# Designing a minibinder for a bacterial thioesterase domain-containing protein

The target is a thioesterase domain-containing protein from bacteria.

Target sequence: MQTSENTNFQLPDLKNSMGENLGIEFQSIQSGLVEATMPVDHRTCQPFGILNGGASLALAEIMAGHGSVPLCGPDQMPCGIQVSASHVSMMPVGTFVKATARLIQRGATLHVWNVDITSPSGKLISTARVVNLIVKKRQ

Starting binder sequence: MSKKDKKRKKKEKQFEKIFKELEKLLDRLSPADKETVEDSMEYIRLLLRKGRDLGFALPQIIEHLEKAAGDDPDVQEVIAKLKAYQ

The predicted pose of the binder on its target:
Amino acid sequence: MQTSENTNFQLPDLKNSMGENLGIEFQSIQSGLVEATMPVDHRTCQPFGILNGGASLALAEIMAGHGSVPLCGPDQMPCGIQVSASHVSMMPVGTFVKATARLIQRGATLHVWNVDITSPSGKLISTARVVNLIVKKRQ
Amino acid sequence: MSKKDKKRKKKEKQFEKIFKELEKLLDRLSPADKETVEDSMEYIRLLLRKGRDLGFALPQIIEHLEKAAGDDPDVQEVIAKLKAYQ
Repeated sequence: MQTSENTNFQLPDLKNSMGENLGIEFQSIQSGLVEATMPVDHRTCQPFGILNGGASLALAEIMAGHGSVPLCGPDQMPCGIQVSASHVSMMPVGTFVKATARLIQRGATLHVWNVDITSPSGKLISTARVVNLIVKKRQ
Repeated sequence: MSKKDKKRKKKEKQFEKIFKELEKLLDRLSPADKETVEDSMEYIRLLLRKGRDLGFALPQIIEHLEKAAGDDPDVQEVIAKLKAYQ
């Protein structure tokens, strides 16, 4: 019998959000595993034509947030409380990055995600850590 | 198949033919330039599969090619084919 951890969850609609503005597209969301892409273009680049590390931080936080949602109970929601990254290679404008978020720790009150951002061929561009606090929804 | 799907697939085939020619030239580039051009090609492929406007992706790959090997006549032939879609 397949558990919810092996199920592909419905992908979020990013219309009217930062994710849409940055061109982020989810490829899959599974229990503890999220895959997405983000373009390297005028939306995400610095003026001098390379990927902005801040866009990479936004990508990581957005992926981890949406990854935590299906792991929460119906009265709970994730709240991002920390994101940090090391940006280890440059990506030139006119390309895109692939990203994989993997759940490192699923606690009762905290989810810890690692997000690796790579070139299309697999070269590491950034590695990030995201912490989500799991809180009760307000009425 | 819808009219939109037929147009998208025709454009994909047109670019894939151009990219097949470009792939034969990639080993003439420096390793860094080859990597950039390959990543740029993959971005255009992604946009084409999604039925998206190429936007600045097209002038950007052309710029990468000009910087990498602009005086190579075979590369210039590929650039000319790409410019036809601007």

Every structure and outcome described here comes from a model's prediction, not from an experiment.

## Candidate 1

Q: Is changing the binder's Asp39 to Glu and Leu46 to Phe an upgrade?

A: No, it is a large predicted downgrade, so the starting design remains the current lead. In helix 2, the longer Glu39 keeps the target's Thr95 but trades Pro120 for Met91. Phe46 still meets the target's Phe96 and adds Thr37. Either larger side chain may disturb a close fit.

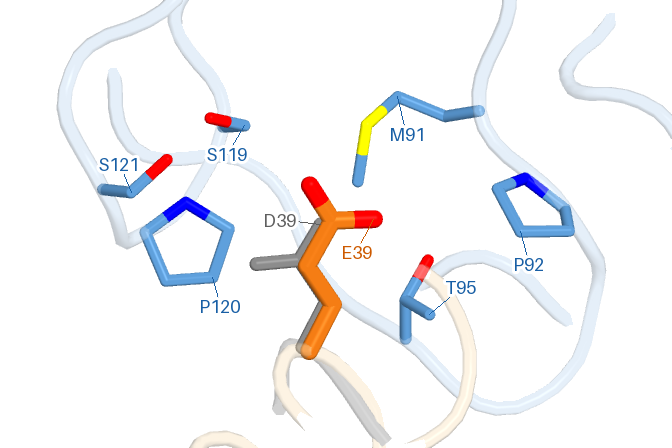
Asp39 to Glu is shown near the target's Met91, Thr95 and Pro120, with the old side chain gray, the new one orange and target residues blue. Each close-up shows one of several predicted models, with close polar atoms joined by dashes; the discussion ignores those that don't recur across predictions.

## Candidate 2

Q: What consequence do Gln60 to His and His64 to Tyr, both in helix 3, have for binding?

A: Predicted binding becomes weaker. His60 rests on the target's Val93 and Gly94 as glutamine did. Tyr64 makes no lasting contact here, and the loss of histidine's hydrogen bond to the target's Val93 backbone may explain the decline.

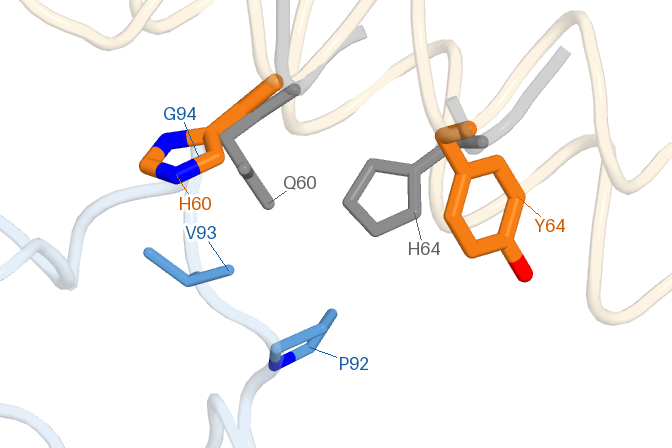
Gln60 to His and His64 to Tyr are shown beside the target's Pro92, Val93 and Gly94.

## Candidate 3

Q: Would Ser40 to Leu with Tyr43 to Gln be considered affinity-maturing?

A: No, the pair sharply erodes predicted affinity, and the binder cannot be placed reliably. In helix 2, Ser40 hydrogen-bonds to the target's Gly94 backbone, while Tyr43 lies across the target's Pro39, Gly94, Thr95 and Phe96. Leucine may be too bulky, and glutamine lacks a broad ring to cover that patch.

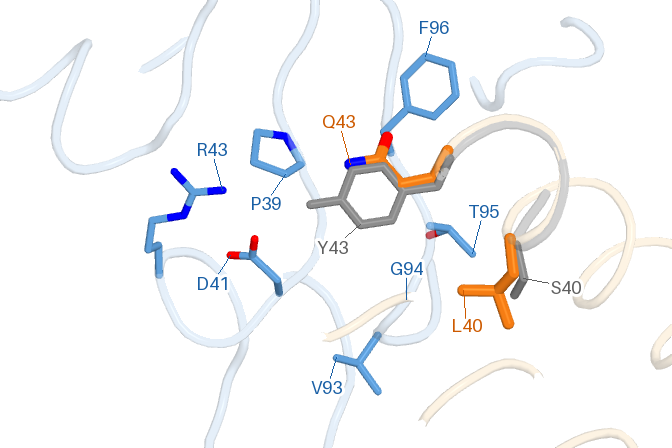
Tyr43 to Gln and Ser40 to Leu are overlaid on the earlier pose, near the target's Pro39, Gly94 and Phe96.

## Candidate 4

Q: Is combining Glu42 to Asp, Tyr43 to Arg, Lys50 to Leu and Gln60 to Phe an upgrade?

A: No, it is a steep predicted downgrade, with no dependable binding position. Leucine cannot reproduce Lys50's salt bridge to the target's Glu25, and aspartate may fall short of the target's Pro120, which Glu42 touches. Tyr43's ring also goes, while Gln60 turns bulky and nonpolar, so no single cause stands out.

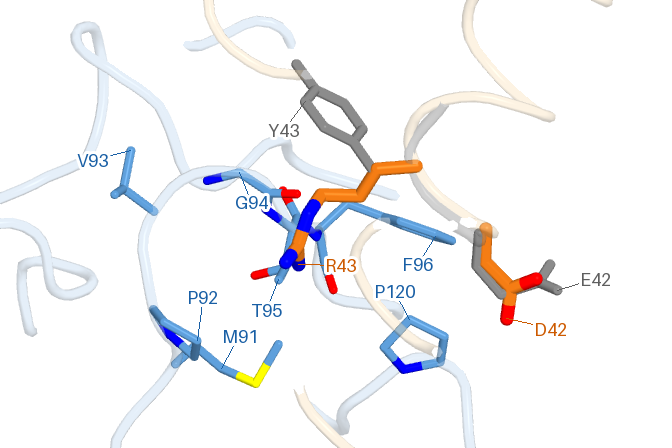
Tyr43 to Arg and Glu42 to Asp are overlaid on the earlier pose, near the target's Gly94, Phe96 and Pro120.

## Candidate 5

Q: What do Asp39 to Ile and Lys50 to Tyr do to binding?

A: Binding is predicted to become much weaker, and the arrangement of the complex is uncertain. Branched isoleucine may fit poorly where Asp39 meets the target's Thr95 and Pro120. Tyrosine offers no positive charge to the target's Glu25.

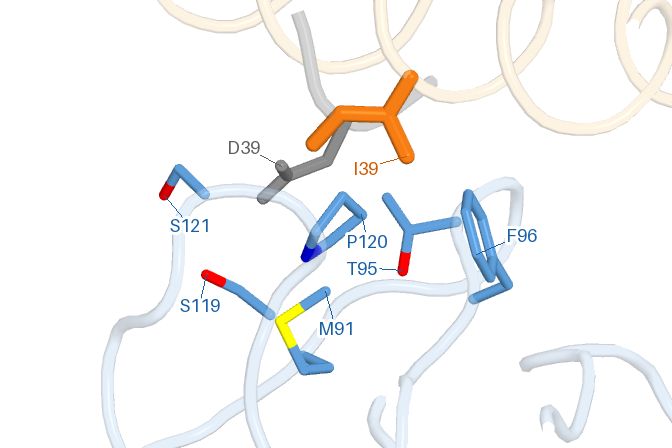
Asp39 to Ile is shown near the target's Thr95 and Pro120.

## Candidate 6

Q: Would Glu42 to Ile, Tyr43 to Lys, Arg52 to Ala and Phe56 to Tyr together mature affinity?

A: No, modelled affinity erodes badly, and no convincing complex emerges. Alanine removes the salt bridge from the binder's loop residue Arg52 to the target's Glu25, and lysine puts a charge where Tyr43's ring lay. Either could matter, obscuring the effects of Ile42 and of Tyr56, whose predecessor makes no stable target contact.

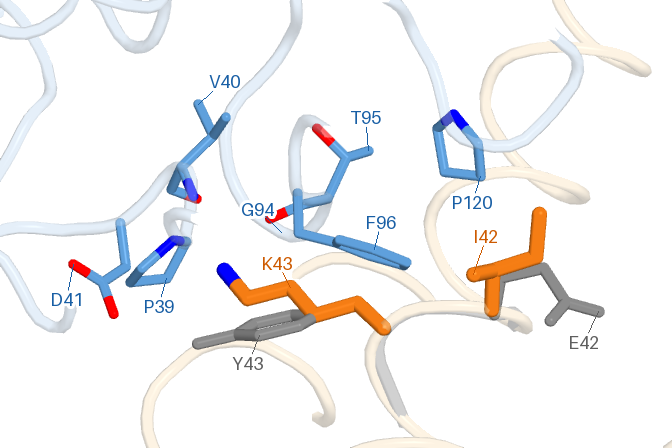
Tyr43 to Lys and Glu42 to Ile are overlaid on the earlier pose, near the target's Pro39, Phe96 and Pro120.

## Candidate 7

Q: Is Tyr43 to Asp with His64 to Ile an upgrade?

A: No, it is a major predicted downgrade that leaves the docking unresolved. Short, charged aspartate seems a poor match for the target's Pro39 and Phe96. Isoleucine's side chain cannot hydrogen-bond to the target's Val93 backbone.

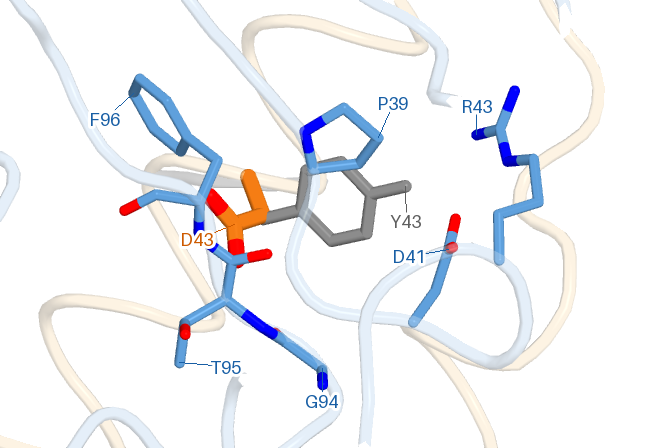
Tyr43 to Asp is overlaid on the earlier pose, near the target's Pro39, Gly94 and Phe96.

## Candidate 8

Q: What consequence do Asp39 to Tyr, Tyr43 to His, Lys50 to Arg and His64 to Gln have for binding?

A: Predicted binding becomes far weaker, with no trustworthy placement. Arg50 keeps a positive charge and Gln64 can still form hydrogen bonds. Suspicion therefore falls on the added bulk at position 39, beside the target's Thr95, and the smaller ring at 43.

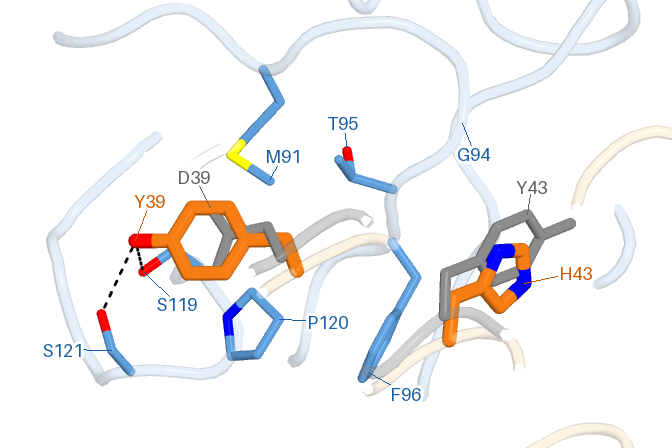
Asp39 to Tyr and Tyr43 to His are shown near the target's Thr95, Phe96 and Pro120.

## Candidate 9

Q: Would Phe56 to Tyr with His64 to Tyr be considered affinity-maturing?

A: Yes, the pair matures predicted affinity, and both substitutions enter the current lead. Unlike phenylalanine, Tyr56 in helix 3 settles against the target's loop residues Asp41 and Val93, perhaps because a hydroxyl-tipped ring suits this partly polar spot. Tyr64 preserves the hydrogen bond to the target's Val93 backbone, which it did not in candidate 2. Its behavior thus seems to depend on its neighbors, and neither substitution earns sole credit.

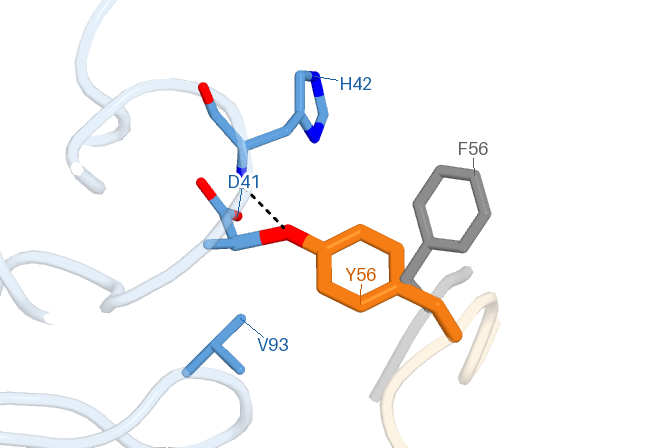
Phe56 to Tyr is shown beside the target's Asp41, His42 and Val93.

## Candidate 10

Q: Is Asp39 to Tyr with Tyr43 to His an upgrade on the current lead?

A: No, it is a large predicted downgrade, and the binder finds no well-defined position. This pair from candidate 8 is damaging even without the other two substitutions. Tyr39 may crowd the target's Met91, Thr95 and Pro120, where Asp39 now sits, or His43 may cover too little of the target's Pro39 and Phe96.

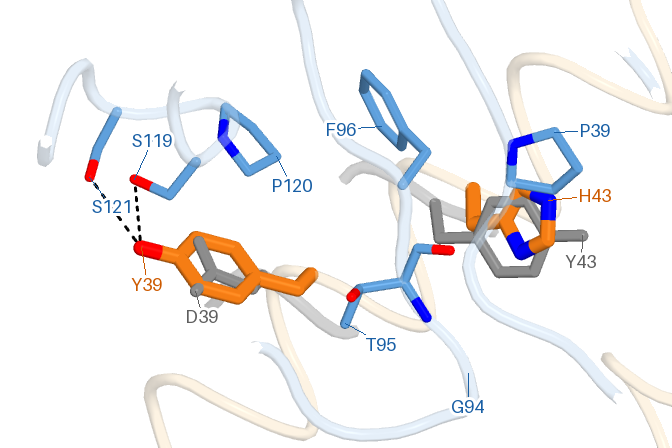
Asp39 to Tyr and Tyr43 to His are shown near the target's Pro39, Thr95 and Pro120.

## Candidate 11

Q: How do Val37 to Ile, Ser40 to Asn, Arg52 to Lys and Tyr64 to His affect binding?

A: Predicted binding becomes much weaker. Position 37 stays out of the interface, Asn40 keeps the hydrogen bond to the target's Gly94, and Lys52 keeps the salt bridge to its Glu25. The binder's Asp39 even gains a hydrogen bond to the target's Thr95, involving backbone. The visible loss is at His64, which only grazes the target's Pro92 and Val93, though that may not explain so large a drop.

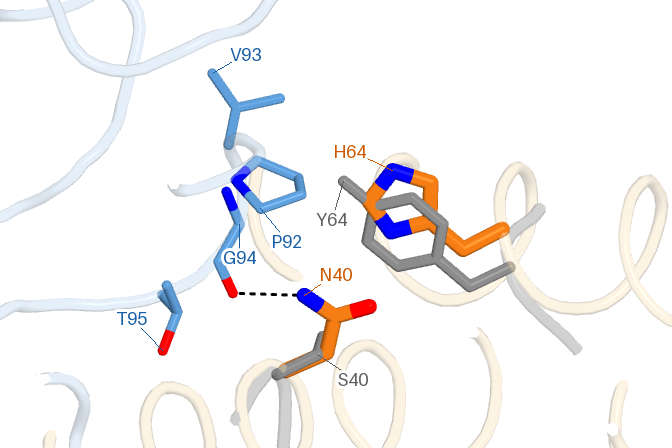
Ser40 to Asn and Tyr64 to His are shown beside the target's Pro92, Val93 and Gly94.

## Candidate 12

Q: Would Glu42 to Tyr with Lys50 to Leu mature affinity?

A: No, computed affinity erodes severely, and the binding mode is unclear. Leucine again forfeits the salt bridge to the target's Glu25, and tyrosine may be too large beside the target's Pro120.

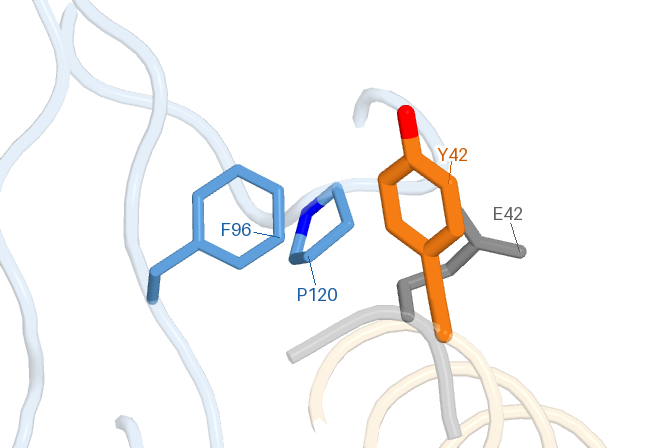
Glu42 to Tyr is shown near the target's Phe96 and Pro120.

## Candidate 13

Q: Is combining Ser40 to Gln, Tyr43 to Met, Tyr56 to His and Gln60 to Met an upgrade?

A: No, it is a heavy predicted downgrade, without a credible docked structure. All four positions face the target's Val93 or Gly94. Gln40 may crowd that surface, flexible Met43 and Met60 may fit it differently, and His56 has less reach than tyrosine.

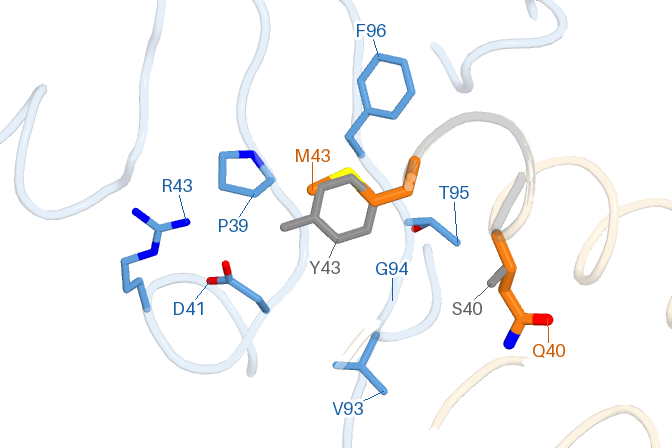
Tyr43 to Met and Ser40 to Gln are overlaid on the earlier pose, near the target's Pro39, Gly94 and Phe96.

## Candidate 14

Q: What consequence do Tyr43 to Phe, Lys50 to Asn, Gln60 to Gly and Tyr64 to His have for binding?

A: Binding is predicted to become far weaker. Phe43 retains tyrosine's contacts, and His64 hydrogen-bonds to the target's Val93 backbone while touching its Pro92. However, Asn50 loses the salt bridge and only brushes the target's Glu25. Gly60 leaves the target's Val93, scarcely reaches its Gly94, and may loosen helix 3.

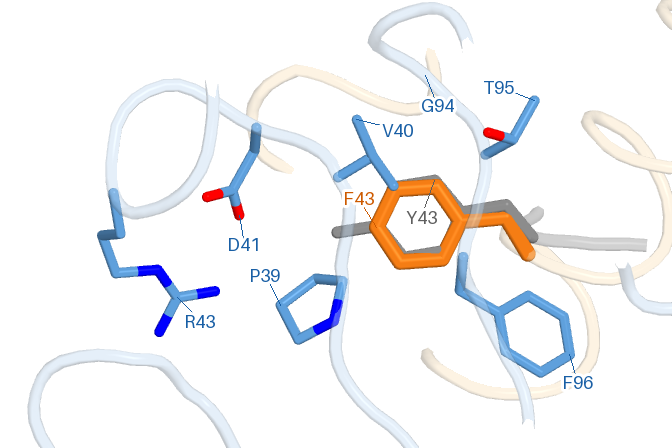
Tyr43 to Phe is shown against the target's Pro39, Gly94, Thr95 and Phe96.

## Candidate 15

Q: Would Asp39 to Asn with Tyr64 to His be considered affinity-maturing?

A: No, the pair greatly erodes predicted affinity. Asn39 still meets the target's Met91, Thr95 and Pro120, and His64 still hydrogen-bonds to its Val93 backbone, so the contacts do not explain the result. The lost charge or the smaller ring may matter.

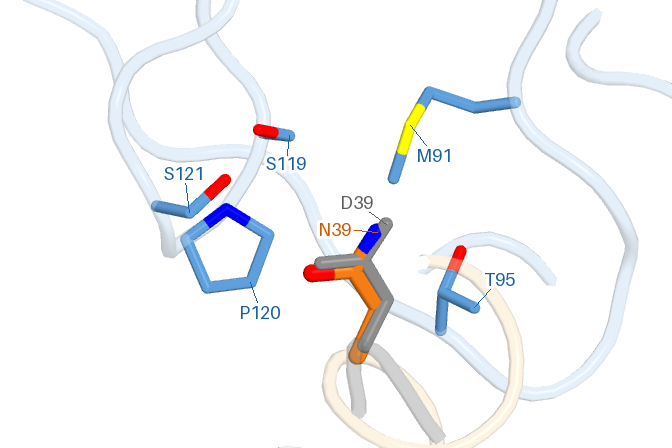
Asp39 to Asn is shown near the target's Met91, Thr95 and Pro120.

## Candidate 16

Q: Is Leu46 to Gly with Arg52 to Ile an upgrade?

A: No, it is a sharp predicted downgrade, and the binder's placement is doubtful. Glycine removes the nonpolar side chain that rests on the target's Phe96 and may destabilize helix 2. Isoleucine cannot form a salt bridge with the target's Glu25.

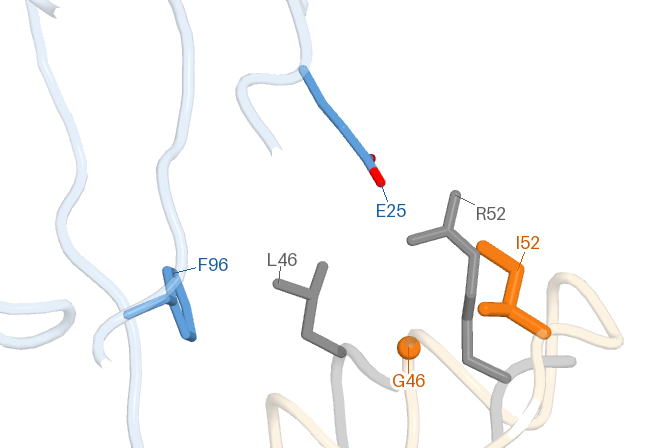
Arg52 to Ile and Leu46 to Gly are shown near the target's Glu25 and Phe96.

## Candidate 17

Q: What do Ser40 to Asn, Lys50 to His, Tyr56 to Lys and Gln60 to Trp do to binding?

A: Modelled binding becomes much weaker, with no reliable complex. Mostly neutral histidine is probably a poor partner for the target's Glu25. Lys56 gives up the ring beside the target's Val93, while Asn40 and Trp60 add bulk nearby.

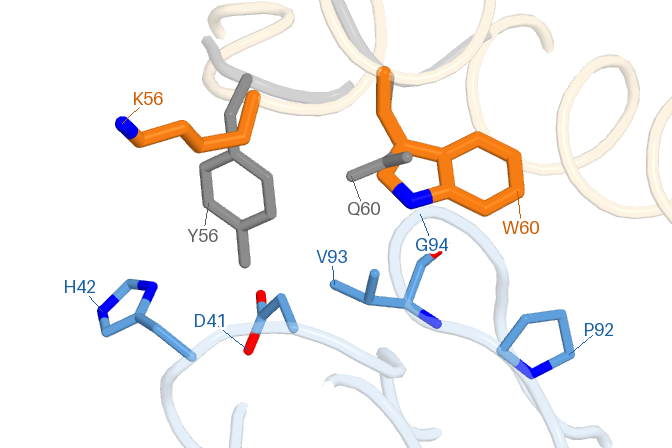
Tyr56 to Lys and Gln60 to Trp are overlaid on the earlier pose, near the target's Asp41, Val93 and Gly94.

## Candidate 18

Q: Would Glu35 to Asp, Tyr43 to Arg, Lys50 to Glu and Tyr64 to Leu together mature affinity?

A: No, predicted affinity erodes steeply, and the docking is uncertain. Shorter Asp35 may strain helix 2's salt bridge to the target's Lys123, and Glu50 should repel the target's Glu25. Both tyrosine rings also go, along with Tyr64's hydrogen bond.

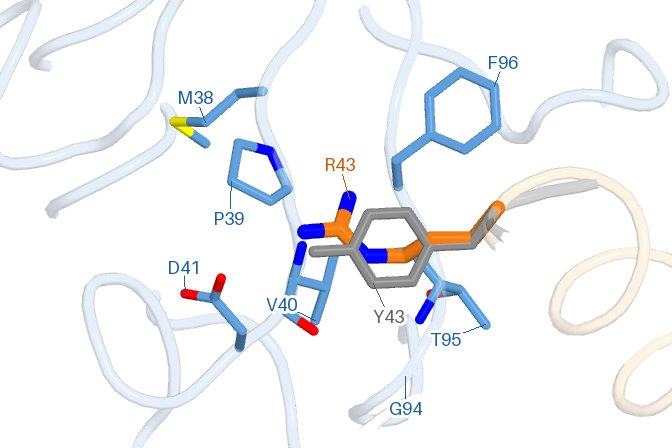
Tyr43 to Arg is overlaid on the earlier pose, near the target's Pro39, Gly94 and Phe96.

## Candidate 19

Q: Is combining Lys3 to Arg, Ala32 to Asp, Ser40 to Ala and Gly55 to Asp an upgrade?

A: Yes, it is a predicted upgrade, and all four substitutions join the current lead. Position 3 in helix 1, position 32 in helix 2 and loop position 55 have no lasting target contact before or after. Ala40 gives up the hydrogen bond to the target's Gly94 and only skims Gly94 and Thr95. The contacts do not explain the gain, though alanine's helix preference or the altered charge could contribute.

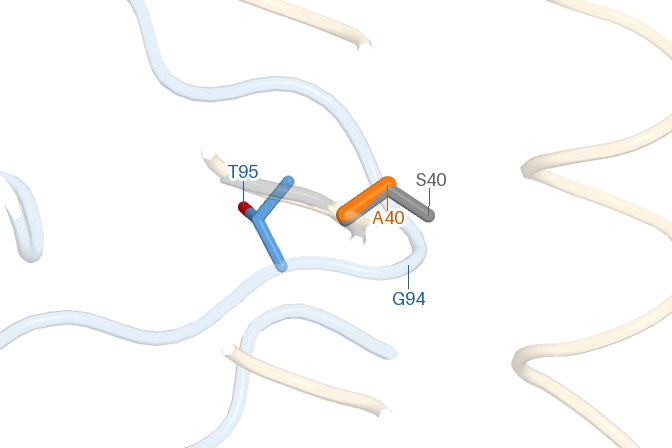
Ser40 to Ala is shown beside the target's Gly94 and Thr95.

## The final design

Candidate 19 is the best design overall, with a confidently modelled interface and far better predicted binding than the start. It carries Phe56 to Tyr and His64 to Tyr, plus its own four substitutions.

Final binder sequence: MSRKDKKRKKKEKQFEKIFKELEKLLDRLSPDDKETVEDAMEYIRLLLRKGRDLDYALPQIIEYLEKAAGDDPDVQEVIAKLKAYQ

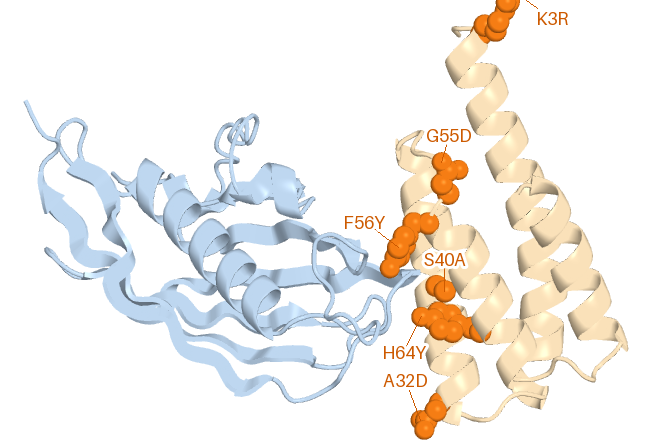
The final complex shows the target in pale blue, the binder in pale orange and the side chains that differ from the start as orange spheres.

## What this target wants from a binder

Because substitutions always came in groups, these preferences are inferences. The predictions favor an aromatic ring at binder position 43, lying across the target's Pro39, Gly94, Thr95 and Phe96, with Leu46 alongside on Phe96. Of the replacements for Tyr43, only phenylalanine appears in a well-defined complex. In helix 3, they favor Tyr56 and Tyr64 together with Gln60, all gathered around the target's Val93.

They also favor keeping the binder's Lys50 and Arg52 opposite the target's Glu25, and its Glu35 opposite the target's Lys123. The binder's Asp39 and Glu42 suit the surface around the target's Pro120. Position 40 seems to need a small side chain more than a hydrogen bond.

The predictions argue against nonaromatic residues at 43, added bulk at 39 or 40, loss of positive charge at 50 or 52, glycine in the contacting helices, and a return to histidine at 64.